Engineer: The target is the FAD assembly factor SdhE from Stenotrophomonas: MDEATELKRIRWRSRRGMRELDRLFDRYLDHAWATAPTAERAVFLRMLDCEDDKLWRWSMGYEECPDVELVALLRKIAAMPA

The starting nanobody, numbered sequentially along its chain, is: EVQLVESGGGLVQAGDSLRLSCTASGRTSSILATAWFRQAPGKEREFVSVISWLVRATDYADSVRGRFSISADSAKNTVYLQMNSLKPEDTAVYYCAVSTQLFVGGIFNEKGYDHWGQGTQVTVSS

A model of the two together, with the target as the first chain:
């Protein structure tokens, strides 16, 4: 599967219908995915497997996220342009 | 190092409006949330409002919901608290705070905020 087709699949998978989460995923895909190491891409794909309610609570700060690799990724995304 | 400067406090009458400002300087790229807290005489410091920069969403304490509005001007590194329909119960020192960590005890807990302004007094007379 070529890189462009893989990115299209991942972007489709990242659509949650919640504006805040959709924008959060777009920031990573737009700014980081193409040059990200394989290990970081794996953390992002694991983030896509999380329930939307959990991602929302963690990202808003209502609940502390127990996954240190997800925390590091969320911090990186927070520094990216919208 | 992040530094925060609040402004806009003062003495007003019940029903009036005020706008508070919080200007951030230093390493602002690490900020995950900016919040307002307040402390009335003889009371514990309490949460007022927050903006999360990760998801670009806001929240409010129930006591101010519908009357207060938090907003930002990113070009100026400034967060605002618009306070409408002020009541004597809103009298307090208002603090701006930021979090550079994912939150200890959650977004409403002052322990999750690691940089604080010096505070600005708001006094609402009846």
């Amino acid at each position: 599967m070529d890189e462009a087709t893989e990115l299209k699949r991942i972007r489709w998978r990242s659509r949650r219908g919640m504006r805040e989460l959709d924008r959060l995923f777009d920031r990573y895909l737009d700014h980081a995915w193409a040059t990200a190491p394989t290990a970081e891409r794996a953390v992002f794909l694991r983030m896509l497997d999380c329930e939307d309610d959990k991602l929302w609570r963690w990202s808003m700060g209502y609940e502390e996220c127990p996954d240190v690799e997800l925390v590091a990724l969320l911090r990186k995304i927070a520094a990216m342009p919208a | 190092e992040v530094q925060l400067v609040e402004s806009g406090g003062g003495l007003v009458q019940a029903g009036d409006s005020l706008r508070l400002s919080c200007t951030a300087s230093g390493r602002t790229s690490s900020i995950l949330a900016t919040a307002w807290f307040r402390q009335a005489p003889g009371k514990e410091r309490e949460f007022v409002s927050v903006i999360s920069w990760l998801v670009r969403a806001t929240d409010y304490a129930d006591s101010v919901r519908g009357r207060f509005s938090i907003s930002a001007d990113s070009a100026k590194n400034t967060v605002y608290l618009q306070m409408n329909s002020l009541k004597p119960e809103d009298t307090a020192v208002y603090y701006c705070a930021v979090s550079t960590q994912l939150f200890v005890g959650g977004i409403f807990n002052e322990k999750g905020y690691d940089h604080w302004g010096q505070g600005t007094q708001v006094t609402v007379s009846s």

Analyst: All structures and outcomes here are model predictions, plausible but unverified by measurement.

Engineer: Would you expect L54M/V55N/F103H in the nanobody to destabilise the complex?

Analyst: Yes, it is likely much less stable. In CDR2, Leu54 originally rests against the target's Leu24, Ser59, Leu74, Ile77 and Ala78, and Val55 against Trp56, Ser59 and Met60. Phe103 in CDR3 touches target Gly61. The variant has no reliable placement, perhaps because polar asparagine suits that greasy surface poorly.

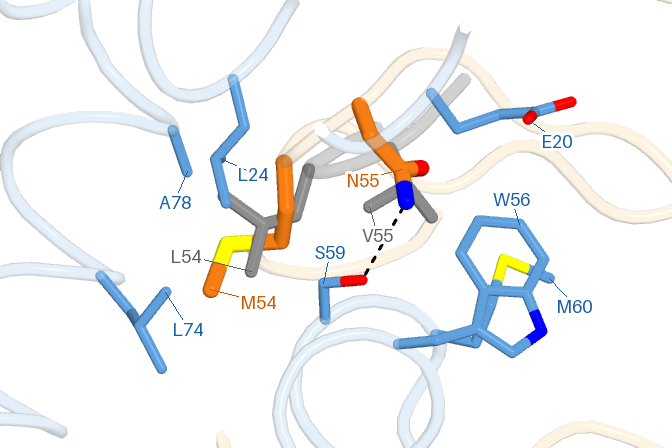
L54M and V55N near target Leu24, Trp56 and Met60, with old side chains gray, new ones orange and target residues blue. The close-ups each come from a single predicted structure, whose polar contacts are dashed; the description keeps to bonds found in a majority of the models.

Engineer: What happens to binding in the S52N/I107L variant?

Analyst: It likely goes down. Ser52 in CDR2 hydrogen-bonds to the backbone of target Ser59, while Ile107 in CDR3 lies along the target's Met60, Gly61 and Tyr62. Either shape change could disturb that fit, but the variant's position is too uncertain to tell.

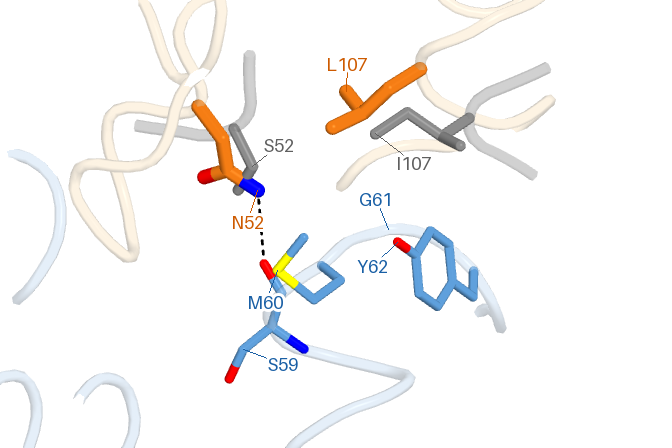
S52N and I107L beside target Ser59 to Tyr62.

Engineer: Predict the direction in which V50Y/L54K/L102F shifts affinity.

Analyst: Downward; affinity likely drops sharply. Val50 only grazes target Met60, and Leu102 contacts target Val71. No convincing complex emerges. Lysine would put a charge in Leu54's hydrophobic site, though the two bulkier aromatics could also interfere.

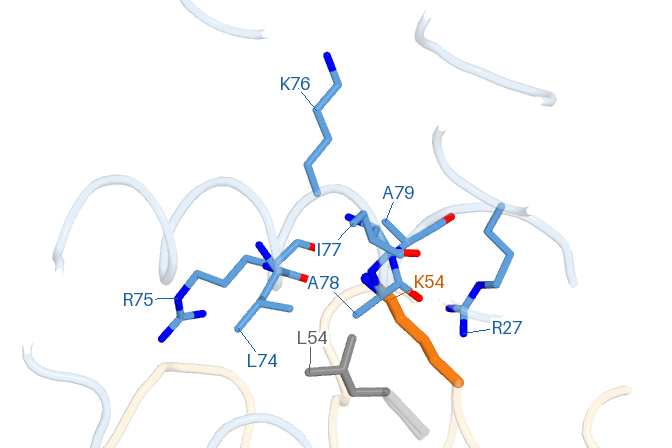
L54K near target Arg27, Leu74 and Ala78, with the variant overlaid on the earlier pose.

Engineer: Would W53T/F103M destabilise the complex?

Analyst: Yes, it is likely destabilised. Thr53 brushes target Arg27 as Trp53 does, and now Ala78 too, while Met103 keeps the contact with target Gly61. These similar contacts don't explain the decline.

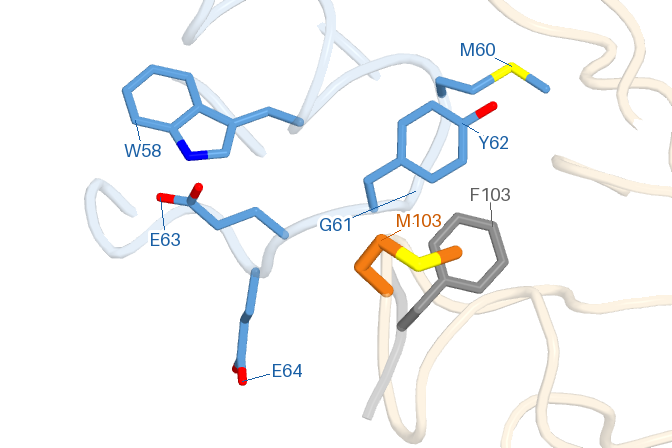
F103M near target Trp58, Gly61 and Tyr62.

Engineer: What happens to binding with R56G/Q101R/F108R?

Analyst: It likely falls steeply, and the binder's placement becomes uncertain. Removing Arg56 should ease repulsion from target Arg27, but gives up contact with Ala82. Arg101 may create similar repulsion near target Arg75, and Arg108 replaces a ring that rests on target Tyr62.

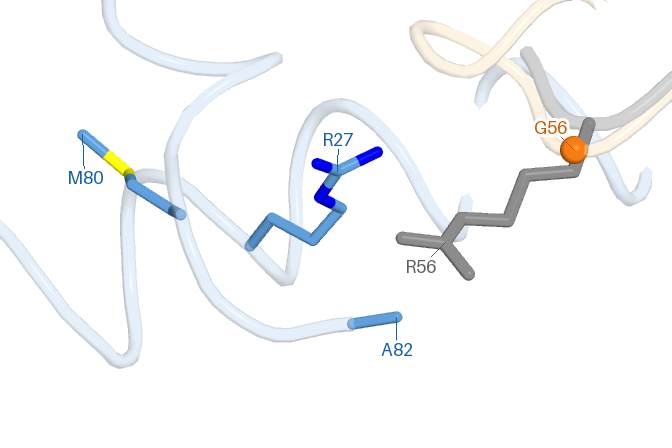
R56G near target Arg27 and Ala82.

Engineer: Which way does V55N/L102I shift affinity?

Analyst: Downward; a large drop is likely, with no dependable pose. Asn55 again replaces a hydrophobic side chain against the target's Trp56 and Met60, which makes it suspect. However, Ile102 also changes the shape facing target Val71.

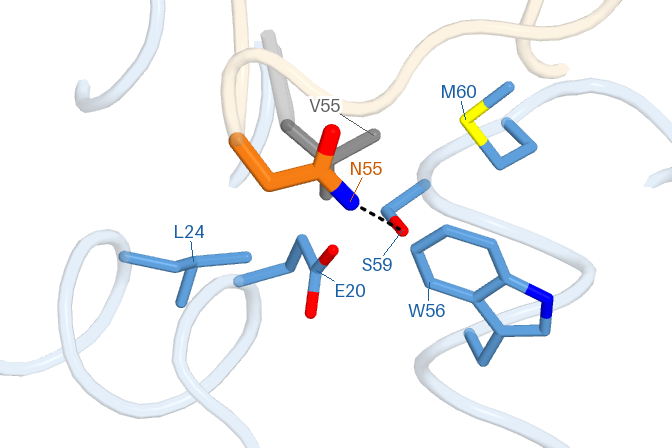
V55N beside target Trp56, Ser59 and Met60.

Engineer: Would you expect T100E/I107T to destabilise the complex?

Analyst: No, it is likely stabilised, and this becomes the baseline. Glu100 retains the backbone hydrogen bond to target Arg75, and its negative charge may suit that neighbour. Thr107 keeps the backbone pairing with target Gly61, and its hydroxyl adds hydrogen bonds to the Met60 and Gly61 backbone. Either substitution could be responsible.

The binder's CDR3 also sits differently. Leu102 now meets target Met60 and Gly61, while Phe103 nestles among target Trp58, Ser59, Val71, Leu74 and Arg75 and pairs backbones with Cys65.

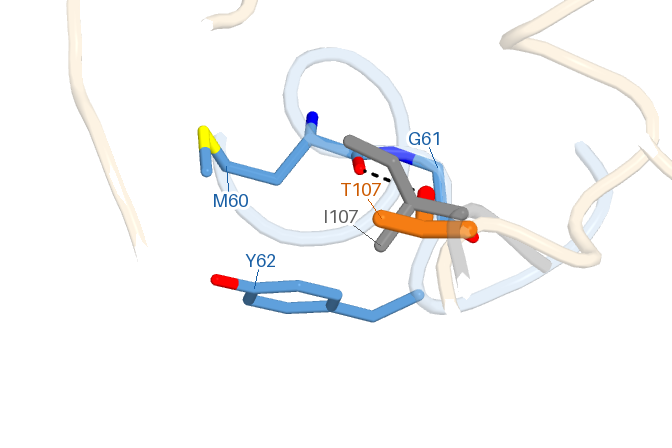
I107T beside target Met60, Gly61 and Tyr62.

Engineer: What happens to binding in the F103L/T107R variant?

Analyst: It likely goes far down, with no trustworthy pose. Leucine keeps position 103 hydrophobic, but long, charged arginine may not fit where Thr107 hugs the target backbone. Their effects can't be separated here.

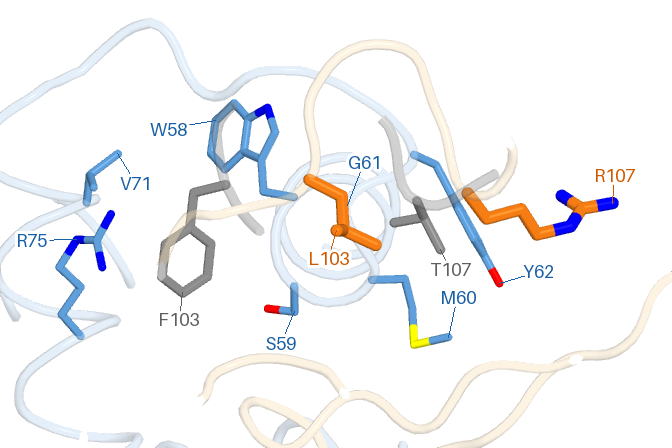
F103L and T107R near target Trp58, Gly61 and Val71, with the variant overlaid on the earlier pose.

Engineer: Predict how R56L/T107V shifts affinity.

Analyst: Downward; affinity likely drops. Leu56 removes the charge near target Arg27 but only skims Arg23. Val107 still contacts target Gly61 and Tyr62, yet lacks threonine's side-chain hydrogen bonds. Losing that hold on Met60 may contribute.

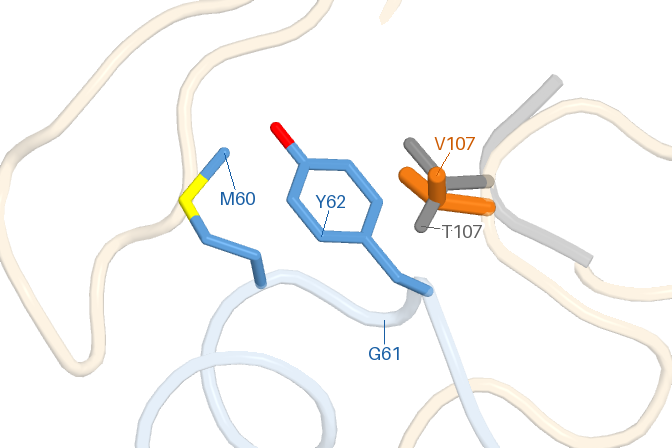
T107V beside target Met60, Gly61 and Tyr62.

Engineer: Would V104P/G105R destabilise the complex?

Analyst: Yes, likely severely, and no clear pose remains. Val104 and Gly105 make only glancing contact around target Glu64. Arginine might seem suited to that acidic loop, but adding proline and removing glycine both restrict the backbone, possibly distorting CDR3.

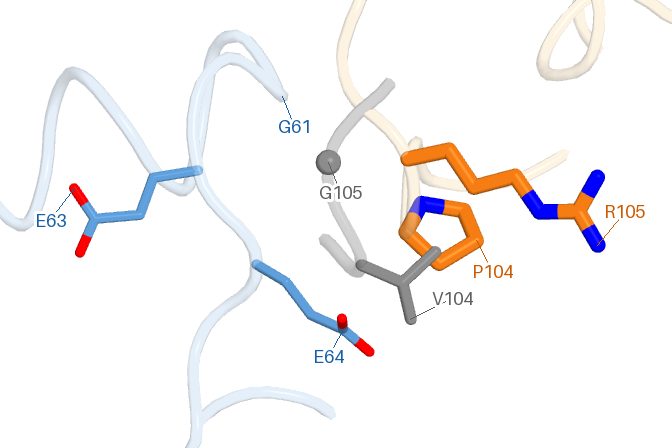
V104P and G105R near target Gly61, Glu63 and Glu64.

Engineer: What happens to binding with L54Y/L102I?

Analyst: It likely drops a long way, leaving the arrangement unresolved. Tyrosine may be too large for Leu54's site between the target's Leu24 and Leu74. Ile102 could also sit badly against target Met60 and Gly61.

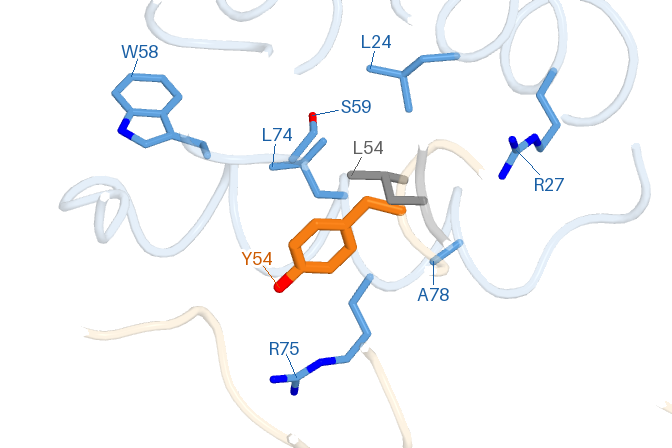
L54Y among target Leu24, Ser59, Leu74 and Ala78.

Engineer: In which direction does F103Y/T107K move affinity?

Analyst: Downward; it likely drops. Tyr103 leaves the target's Trp58 and Val71 site for Tyr62, Glu63 and Glu64, perhaps because its hydroxyl is hard to bury. Lys107 keeps only the contact with target Tyr62. The binder's Val104 takes over the Gly61 pairing, while its Val55 and Ala57 lose contact with target Glu20 and Met60, respectively.

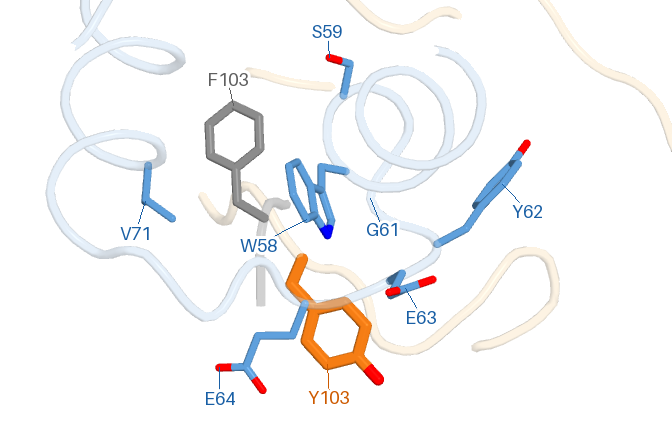
F103Y near target Trp58, Tyr62, Glu64 and Val71.

Engineer: Would you expect L102S/F103V to destabilise the complex?

Analyst: Yes, it is likely greatly destabilised. Ser102 hardly reaches the target, where leucine leans on Met60 and Gly61. Val103 still meets target Val71 and Leu74 but loses Trp58 and the Cys65 backbone bond. Both side chains may be too small.

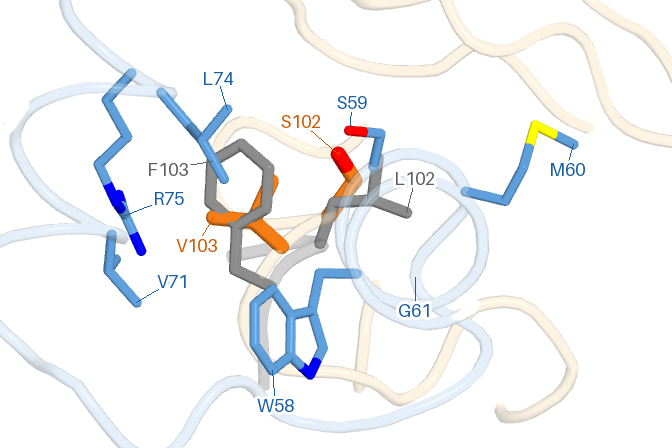
L102S and F103V near target Trp58, Met60 and Val71.

Engineer: What happens to binding in the L102V/F103L variant?

Analyst: It likely goes down. Val102 moves from target Met60 and Gly61 to Arg75, and Leu103 keeps just a faint touch on target Trp58. The loop appears to have slipped, so the trouble may lie in this combination.

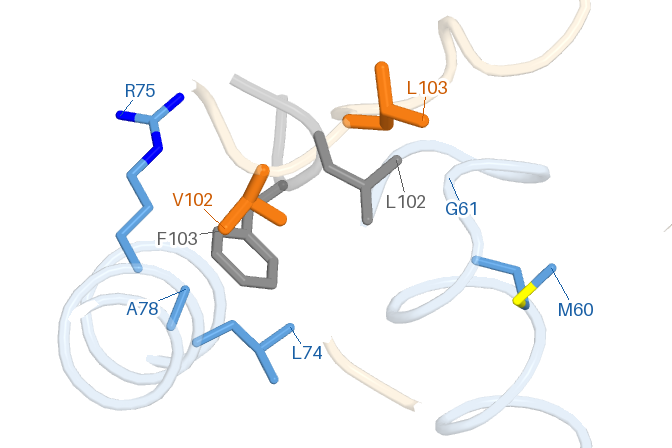
L102V and F103L near target Met60, Leu74 and Arg75, with the old binder overlaid on the new pose.

Engineer: Predict the direction in which L54I/F103L/T107I shifts affinity.

Analyst: Upward; affinity likely rises greatly, making this the new baseline. Ile54 touches fewer target residues, keeping Ser59, Leu74 and the backbone bond to Arg27, which the binder's Trp53 now also bonds. Leu103 sits against target Trp58, Val71 and Leu74 and keeps the Cys65 pairing. The restored Ile107 trades threonine's extra hydrogen bonds for hydrophobic contact with target Met60.

The contacts don't fully explain so large a gain, and no substitution is isolated. Leu103 also appears in two poorer variants, so its neighbours probably matter.

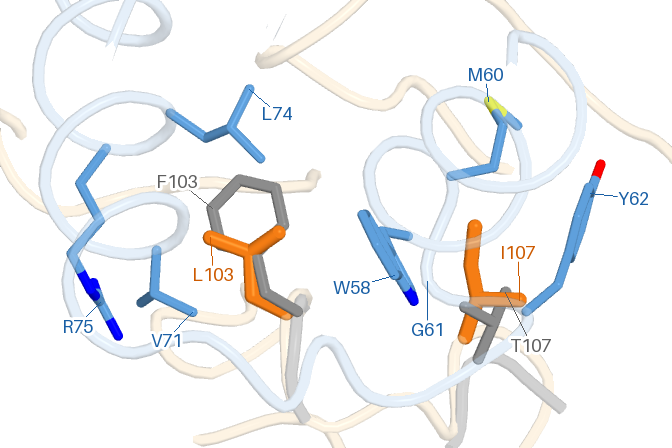
F103L and T107I near target Trp58, Met60, Tyr62 and Val71.

Engineer: Would W53L/I54T/I107G destabilise the complex?

Analyst: Yes, likely by a lot, and no credible pose results. Leu53 removes a large ring, Thr54 brings a hydroxyl toward target Leu74, and Gly107 strips away the side chain covering target Met60 and Tyr62. Lost hydrophobic surface is a plausible cause.

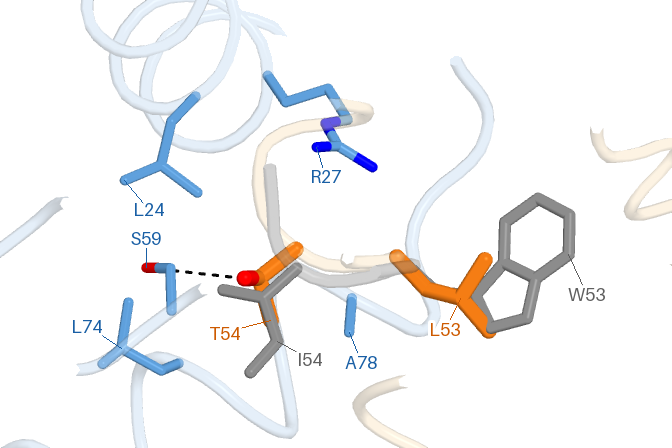
W53L and I54T near target Arg27, Ser59 and Leu74.

Engineer: What happens to binding with S52N/W53N?

Analyst: It likely goes down sharply. Asn52 bonds to the backbone of target Met60 as well as Ser59, and Asn53 keeps the backbone bond to target Arg27. The binder's Ile54 gains target Ala78, while its Leu103 loses Trp58. These modest changes hardly account for the fall; Trp53 may help shape CDR2.

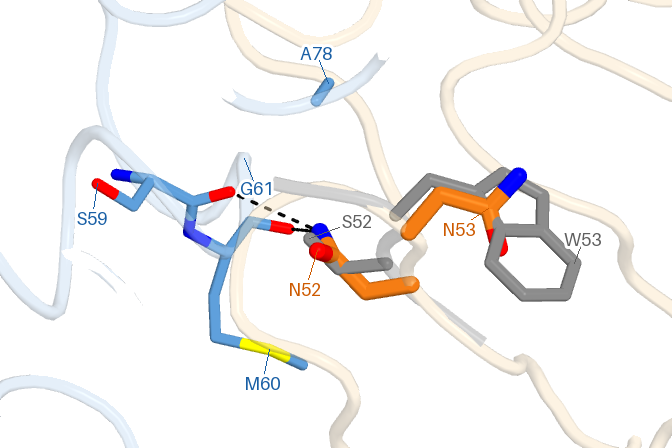
S52N and W53N near target Ser59, Met60 and Ala78.

Engineer: Which way does V55I/L103Y shift affinity?

Analyst: Neither direction; affinity is likely about unchanged, so the baseline stays. Ile55 keeps valine's contacts and also reaches target Glu20, Leu21 and Leu24. Tyr103 again moves out to target Tyr62, Glu63 and Glu64, and the binder's Leu102 and Ile107 lose Met60. Gains in CDR2 may offset losses in CDR3.

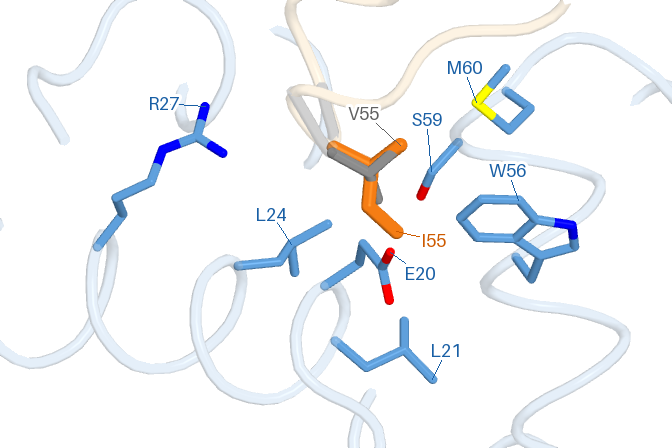
V55I among target Glu20, Leu21, Leu24 and Trp56.

Engineer: Would you expect S52N/L103N/G105A to destabilise the complex?

Analyst: Yes, it is likely destabilised. Asn52 again adds a bond to the target's Met60 backbone. Asn103 abandons the hydrophobic site and bonds to the backbone of target Glu63, Ala105 makes no lasting contact, and the binder's Leu102 loses target Met60 and Gly61. The new hydrogen bonds apparently don't repay the lost packing.

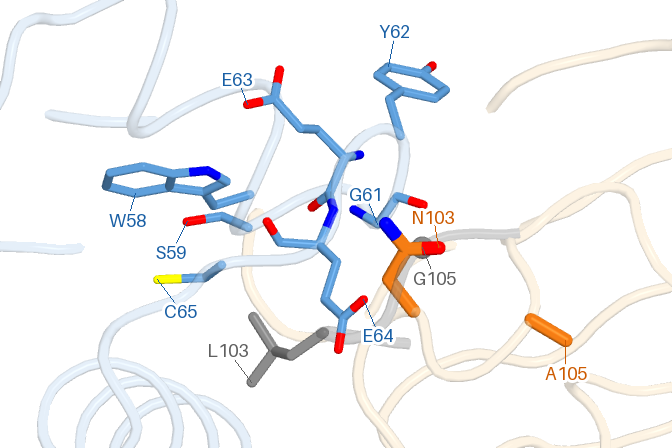
L103N and G105A near target Trp58, Glu63 and Cys65.

Engineer: Which design comes out best overall?

Analyst: The baseline from round 15, which differs from the start by L54I/T100E/F103L. It has a confidently modelled interface and is predicted to bind far better. Its sequence is: EVQLVESGGGLVQAGDSLRLSCTASGRTSSILATAWFRQAPGKEREFVSVISWIVRATDYADSVRGRFSISADSAKNTVYLQMNSLKPEDTAVYYCAVSEQLLVGGIFNEKGYDHWGQGTQVTVSS

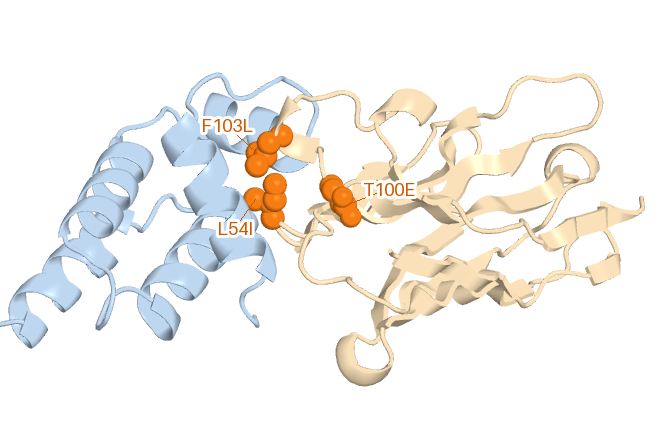
The final complex, with the target pale blue, the binder pale orange and side chains that differ from the start as orange spheres.

Engineer: What does this target want from a binder?

Analyst: The predictions favor aliphatic side chains on both loops, supported by backbone hydrogen bonds. In CDR2, that means Ile54 against target Ser59 and Leu74, and valine or possibly isoleucine at 55 against target Trp56 and Met60. Small Ser52 bonds to the target's Ser59 backbone, and every variant replacing it or Trp53 fares worse.

In CDR3, they favor Glu100 beside target Arg75, Leu102 on target Met60 and Gly61, and Leu103 among target Trp58, Val71 and Leu74. Position 107 suits isoleucine or threonine, pairing backbones with target Gly61. The binder's Phe108 and Asp59 hold target Tyr62.

They argue against polar or aromatic residues at 54, asparagine at 55, small residues at 102, long positive side chains at 107 and restricting the backbone at 104 and 105. Every round changes several positions together, so each preference is an inference.